Nanobody substitutions against MJ0652

A helical glutamate, approached by several nanobody side chains at once, marks the modelled site on MJ0652, a probable RNA-binding protein from Methanocaldococcus jannaschii. Every structure here, like every gain, loss or tie, is a computational estimate rather than a measurement.

Target sequence: MVIFMTEEQKRKLTGKMKRMLRAKAHHLEPVVWVGKEGSEKVIKEVDRQLKERGLIKVKVRKAALLYEDKYEIAEKLAKACDAEVVSVVGHVITLFRPREGWKKYLAKKPKKKVKKDEKIIELFEKFKKKAVKE

Starting nanobody: EVQLVESGGGLVQAGGSLRLSCAASGFTFIIRGMDWYRQAPGKQRVVVASITFSGKIAYSNSVKGRFTISRDNAKNTVYLQMNSLKPEDTAVYYCAAGLSSKLLGRKPDYWGQGTQVTVSS

Structure prediction before any mutation:
Amino acid sequence: MVIFMTEEQKRKLTGKMKRMLRAKAHHLEPVVWVGKEGSEKVIKEVDRQLKERGLIKVKVRKAALLYEDKYEIAEKLAKACDAEVVSVVGHVITLFRPREGWKKYLAKKPKKKVKKDEKIIELFEKFKKKAVKE
Amino acid sequence: EVQLVESGGGLVQAGGSLRLSCAASGFTFIIRGMDWYRQAPGKQRVVVASITFSGKIAYSNSVKGRFTISRDNAKNTVYLQMNSLKPEDTAVYYCAAGLSSKLLGRKPDYWGQGTQVTVSS
């Protein structure tokens, strides 16, 4: 069961992770096309492809851009399919949803640092149960 | 079947407040922009508040500072908090949904039935 938590489980790809995924995606061909009927029409197919492959490319046809811009399409598909946008290059969107689930991406331990402030973060990090804020 | 069902309208004295709700079903709510429109007697229907799928917000000049639009994606609901109401705010208020991210000028794909708001002096 995927838990969508109100304290907003953080699924945040680091720049390093995005770079690795872009490199891995370099040789992939698009598997879904967004046409004149827009992003909503392809949500089910994008979900299916992400479930099967985890990392996919989505091509945005010119006709789709009459009503939605490409960054909007990318964000909508990512939201609807519980995925992350890895890149948007030209009219090609790269999406990632790990087939093993987001578990290893949801909780980050804070790095130890010289404290400037006693509070470690609002979007972070309580210990065990409380420190999983993201 | 797409449905947008407004509620929360009614009669209120000038200076009062109302909170409108719009429950949505039959489409992918989280990727749609949502708007509130109103139509006063004998007038054209005009947009008063818009919110994009990502949460960006805009208001018409006539309601800015008094009305607040918000959305709850978990409940597929959009709200309009209306404060400091004036007799000029008397209208049927409509919820609308569209795919475009445009604010205050989006062409809606879907409309609700409307809810009456009457502000007495």

Numbering is sequential along each chain, with no antibody scheme. Initially, T28, I31 and R32 in the binder's CDR1 loop meet that glutamate, E40. F53 in CDR2 rests on target E72, E75 and K76, while L99 and S101 in CDR3 reach target E68, E72 and K76. Each round alters the parent, the best design so far.

1. What follows from T to I at position 28, R to W at 32, S to Y at 100 and D to N at 109? By the model, binding is about as likely, so the parent stays. I28 keeps its backbone hydrogen bond to target E40 but lacks threonine's bonding hydroxyl. W32 replaces a salt bridge to E40 with a hydrogen bond. Y100 only grazes the target.

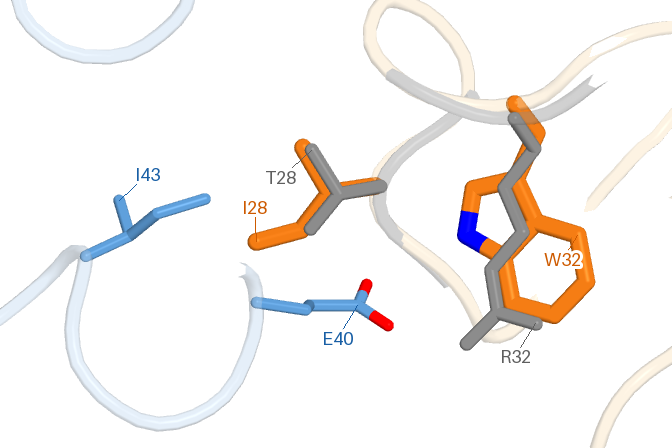
Substitutions T to I at 28 and R to W at 32, with old side chains gray, new ones orange, and target E40 and I43 blue. In every panel, a dashed line is a polar contact in that particular model; some don't hold up in repeat predictions, and the text doesn't count them.

2. How about I to V at position 31, T to S at 52, I to T at 57 and D to N at 109? The predicted chance of binding holds level, and nothing is kept. The smaller V31 still touches target E40 and K76, adding contact with I43 and a backbone hydrogen bond to K76. The other substituted positions make no lasting contact.

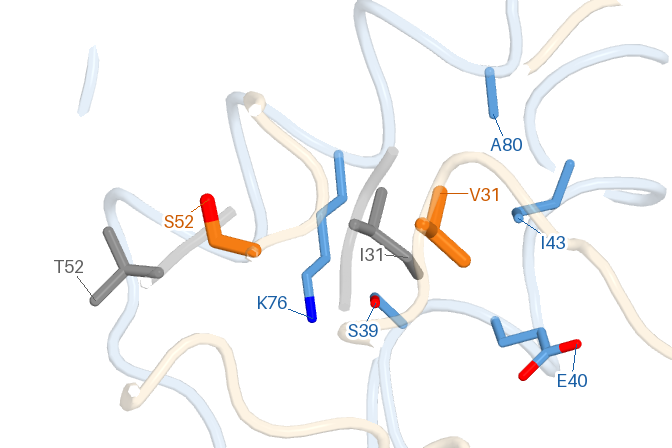
I to V at 31 and T to S at 52, with target E40, I43 and K76.

3. What if T to I at position 28, I to V at 31 and R to W at 32 come together? The model finds binding about equally likely, leaving the parent in place. V31 reaches target I43 and W32 lies against target E40, perhaps offsetting the lost salt bridge and threonine hydrogen bond.

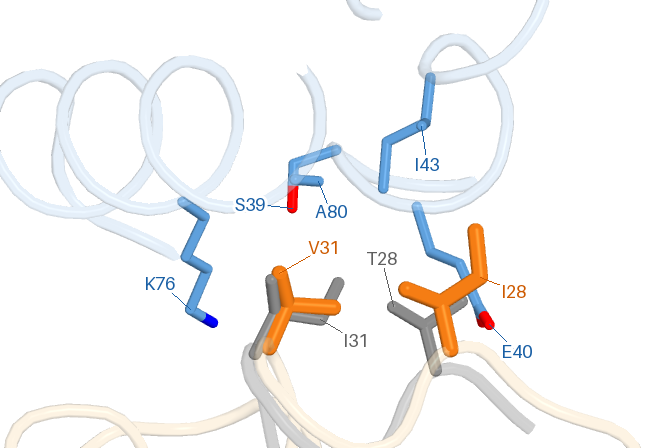
I to V at 31 and T to I at 28, with target E40, I43 and K76.

4. How does the design fare with T to I at position 28, R to W at 32 and L to Y at 99? It is far less likely to bind, by the model, and is dropped. L99 lay against target E68, but now no reliable placement emerges. Since the CDR1 pair was tolerated earlier, the bulkier tyrosine may fit poorly in this combination.

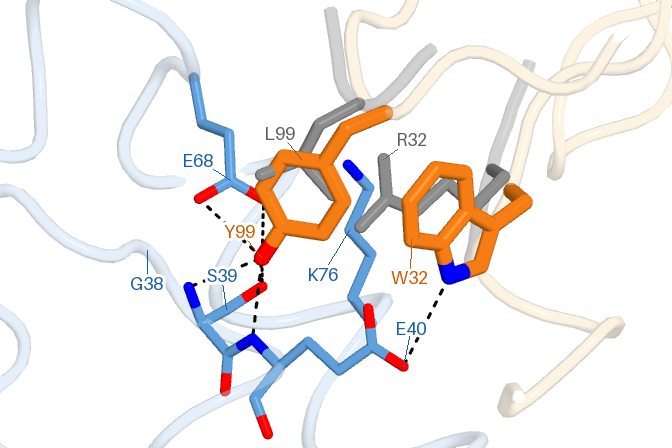
L to Y at 99 and R to W at 32, with target S39, E40, E68 and K76.

5. What comes of T to I at position 28, R to W at 32, S to T at 54 and K to R at 107? Modelled prospects hardly move, and the parent remains. I28 and W32 meet target E40 as in round 3. In CDR2, S54 skimmed target E75, whereas T54 touches target K129, without evident net benefit.

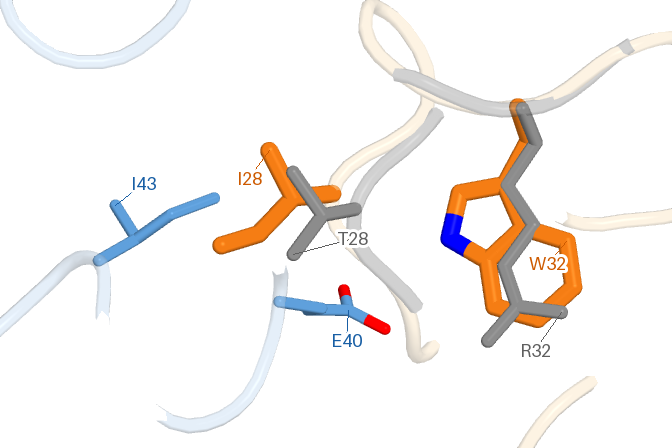
T to I at 28 and R to W at 32, with target E40 and I43 and the parent overlaid on the new pose.

6. What about F to N at position 27, T to V at 28 and F to Y at 53? Binding becomes much less likely in the model, so all are discarded. They remove a ring and a hydroxyl near target E40 and add a hydroxyl to the ring facing target E72, E75 and K76. Without a dependable structure, the cause stays open.

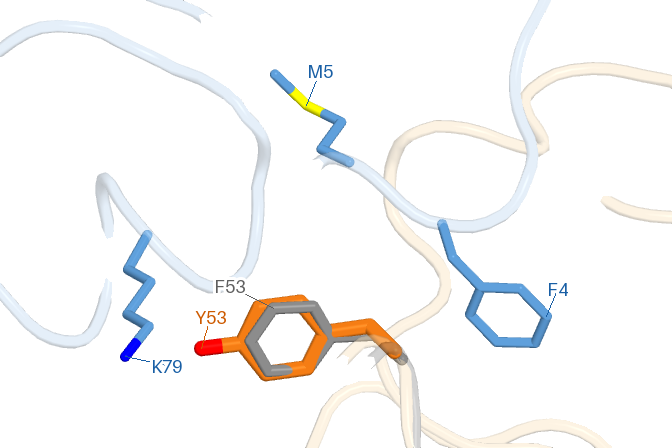
F to Y at 53, with target F4, M5 and K79 and the parent overlaid.

7. Where do F to Y at position 27, I to D at 30 and I to H at 31 lead? The model rates this variant far less likely to bind, and it is set aside. I30 leaned on target K79, and I31 on target E40 and K76. Polar replacements may suit those residues' hydrocarbon stems poorly, though the new arrangement is too uncertain to tell.

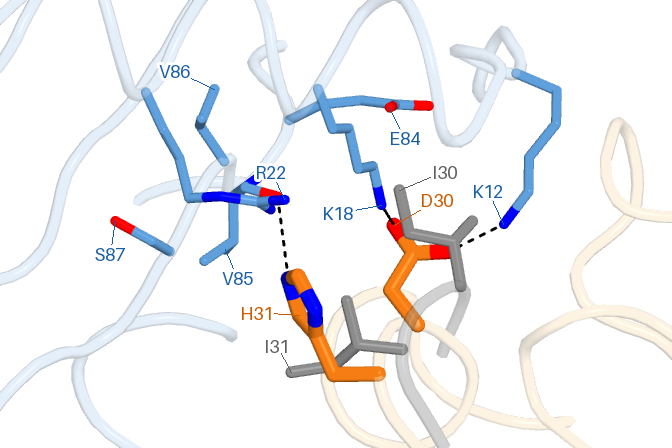
I to H at 31 and I to D at 30, with target K18, R22 and E84 and the parent overlaid.

8. What happens with I to V at position 31, R to W at 32 and L to Y at 99? The design is more likely to bind, by the model, and becomes the parent. The nanobody shifts. Y99 keeps leucine's contacts, adds hydrogen bonds to target S39 and the E40 backbone, and presses against E40 and K76. W32 trades the E40 salt bridge for a hydrogen bond and packing, while V31 leaves E40 but stays on K76. Given round 4, valine may make room for tyrosine, although position 28 also differs.

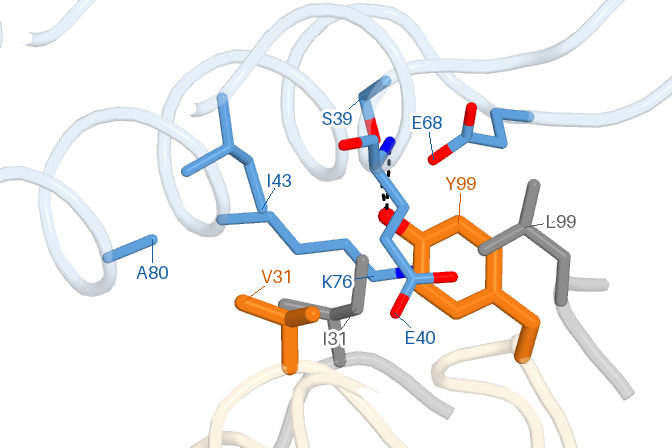
L to Y at 99 and I to V at 31, with target S39, E40, E68 and K76.

9. How does this parent take T to I at position 28, L to F at 103 and K to R at 107? Its computed likelihood of binding falls sharply, and the variant is dropped. Of these positions, only T28 steadily touched the target, at E40 and I43. No trustworthy pose results, and the contacts do not explain the fall.

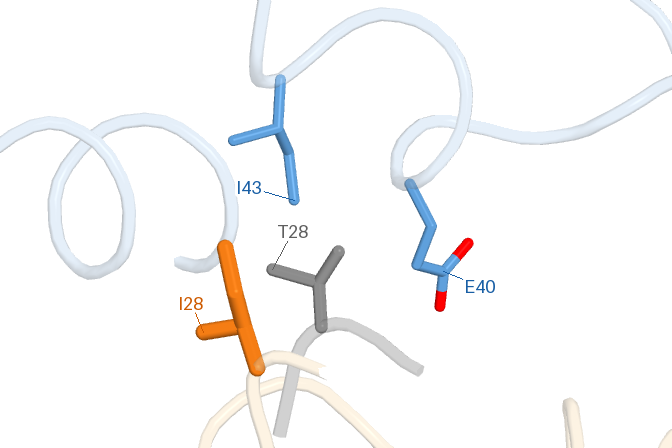
T to I at 28, with target E40 and I43.

10. What results from V to I at position 31, W to R at 32 and S to D at 54? Binding is less likely, by the model, so the parent stands. R32 regains its salt bridge to target E40, but the pose moves and Y99, despite new hydrogen bonds, stops packing against target E40 and K76. This suggests tyrosine depends on its CDR1 partners. D54 holds no contact and might be repelled by target E75.

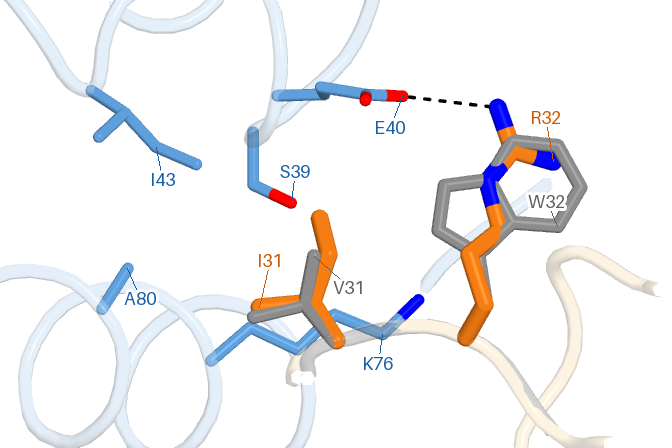
V to I at 31 and W to R at 32, with target E40 and K76.

11. And W to R at position 32, F to N at 53 and S to N at 100? The model makes binding far less likely, and none is retained. The rings that covered target E40, E72, E75 and K76 are gone. Lost aromatic packing is a plausible cause, but there is no credible pose to check.

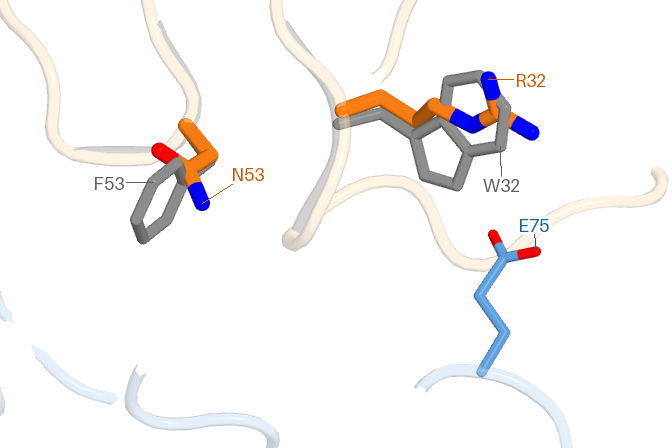
F to N at 53 and W to R at 32, with target E75 and the parent overlaid.

12. What is the effect of T to I at position 28, G to D at 55, L to F at 103 and D to N at 109? Binding is predicted to be more likely, and all carry forward. I28 gives up the side-chain hydrogen bond to target E40 but still nestles against E40 and I43. The pose shifts, and binder F53 gains a backbone hydrogen bond to target K79. The other new residues have no stable contacts, so the contrast with round 9 is unexplained.

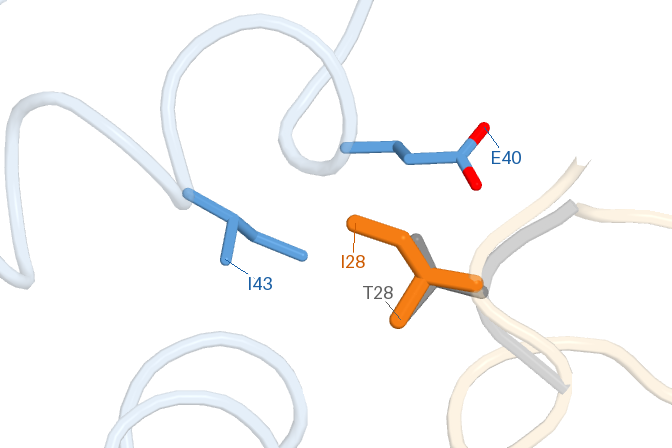
T to I at 28, with target E40 and I43.

13. What do S to N at position 54, G to P at 105 and K to R at 107 bring? The design is about as likely to bind in the model, and the parent is unchanged. The longer N54 hydrogen-bonds to target E75, and P105 reaches target E134. Meanwhile binder I30 leaves target K79 and binder F53 leaves target E72, possibly cancelling any gain.

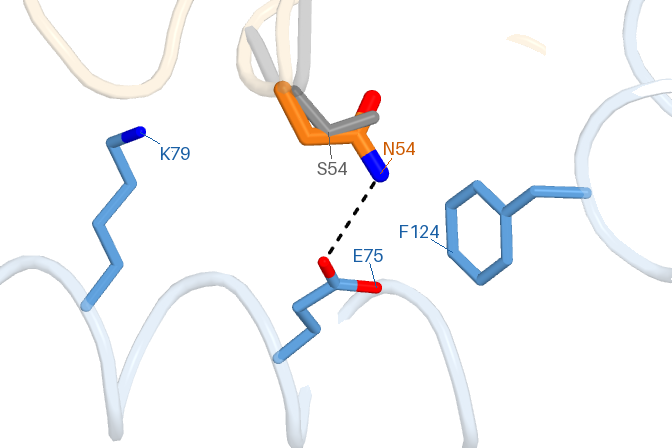
S to N at 54, with target E75, K79 and F124 and the parent overlaid.

14. How do W to R at position 32, S to N at 54 and Y to L at 99 turn out? They leave the nanobody much less likely to bind, by the model, and are rejected. R32 forms its salt bridge to target E40 and N54 bonds to target E75. In the shifted pose, however, L99 loses all of tyrosine's contacts and touches target F127 instead. The salt bridge apparently cannot make up for the aromatic pair.

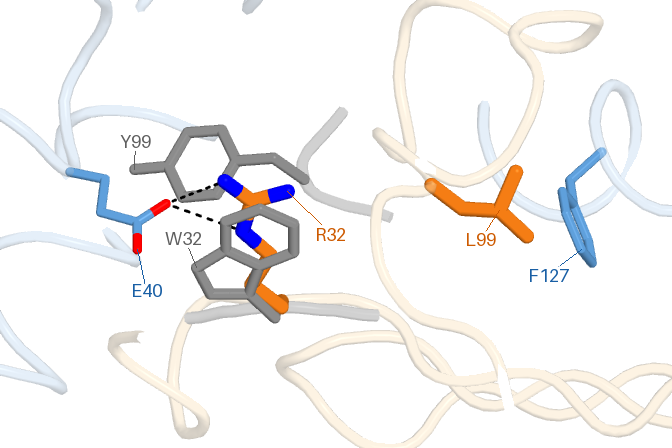
Y to L at 99 and W to R at 32, with target E40 and F127 and the parent overlaid.

15. What if CDR3 takes S to I at position 100, S to Y at 101 and K to Y at 102? Predicted chances of binding drop steeply, so the parent stays. S100 and K102 hydrogen-bonded to the target backbone at Y67 and L65, and S101 to target E72. Bulky replacements may prevent that close approach, though their placement is unresolved.

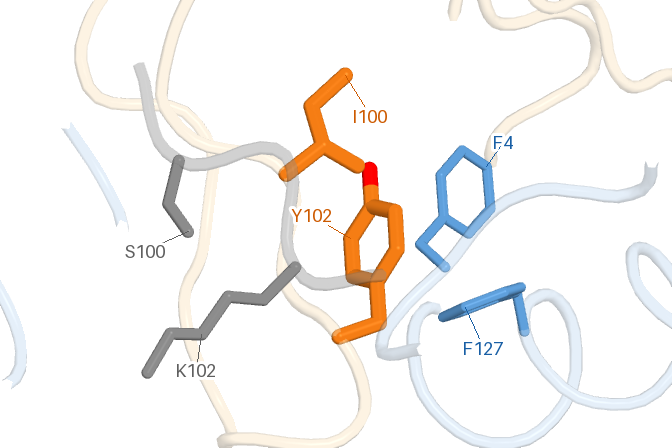
K to Y at 102 and S to I at 100, with target F4 and F127 and the parent overlaid.

16. What about W to M at position 32 with S to Q at both 100 and 101? This variant is far less likely to bind, by the model, and is not kept. Methionine cannot reproduce tryptophan's hydrogen bond to target E40, and glutamine may be too long for the serines' bonds to target Y67 and E72. With no settled structure, neither explanation can be singled out.

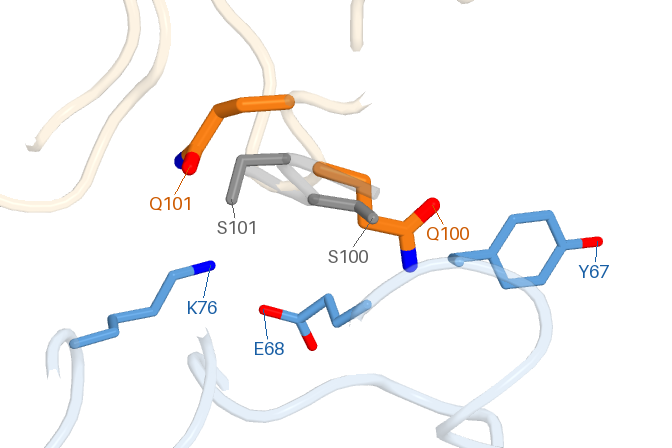
S to Q at 100 and 101, with target Y67, E68 and K76 and the parent overlaid.

17. What comes of S to N at position 54, G to S at 98 and K to R at 107? The model judges binding more likely, and all are kept. Where serine only brushed target E75, the N54 amide hydrogen-bonds and rests against it. Binder K102 now bonds to the target backbone at L66 and leaves E68. S98 and R107 lack steady contacts, yet N54 and R107 also appeared in the neutral round 13, so asparagine cannot take sole credit.

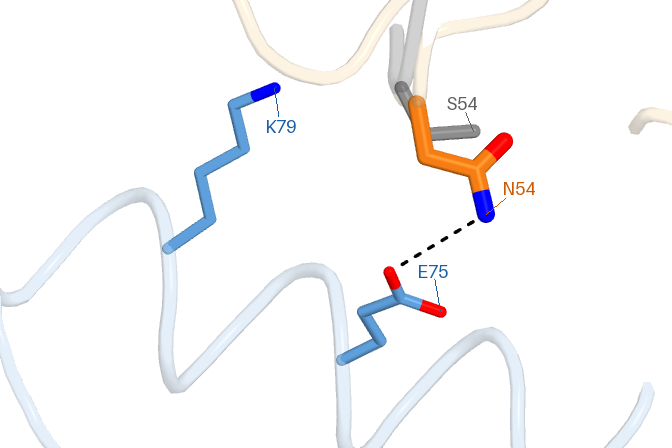
S to N at 54, with target E75 and K79.

The round 17 design is the best overall. By the model it is far more likely to bind than the start, and its interface is confidently predicted.

Final nanobody: EVQLVESGGGLVQAGGSLRLSCAASGFIFIVWGMDWYRQAPGKQRVVVASITFNDKIAYSNSVKGRFTISRDNAKNTVYLQMNSLKPEDTAVYYCAASYSSKFLGRRPNYWGQGTQVTVSS

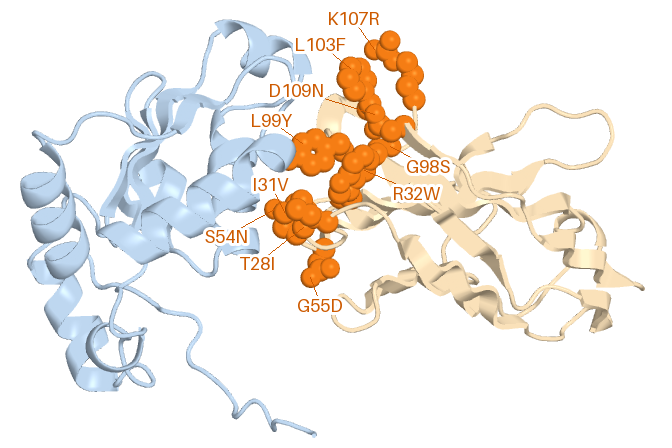
The final complex, with the target pale blue, the binder pale orange and side chains that differ from the start as orange spheres.

The predictions favor a binder that packs against this target's glutamates and lysines while supplying hydrogen bonds. Around target S39, E40, I43 and K76, they prefer the hydrogen-bonding aromatics W32 and Y99 together with a small V31, while isoleucine at 28 suits some combinations only. Along the target helix from E72 to K79, they favor hydrophobic I30 and F53 and accommodate an amide at 54. Small polar serines at 100 and 101, followed by K102, engage target E72 and the backbone at L66 and Y67.

They disfavor combinations with polar residues at binder positions 30 and 31, a replaced F53, larger side chains at 100 and 101, or Y99 alongside I31 or R32. Because substitutions always came in groups, these preferences are best applied as combinations.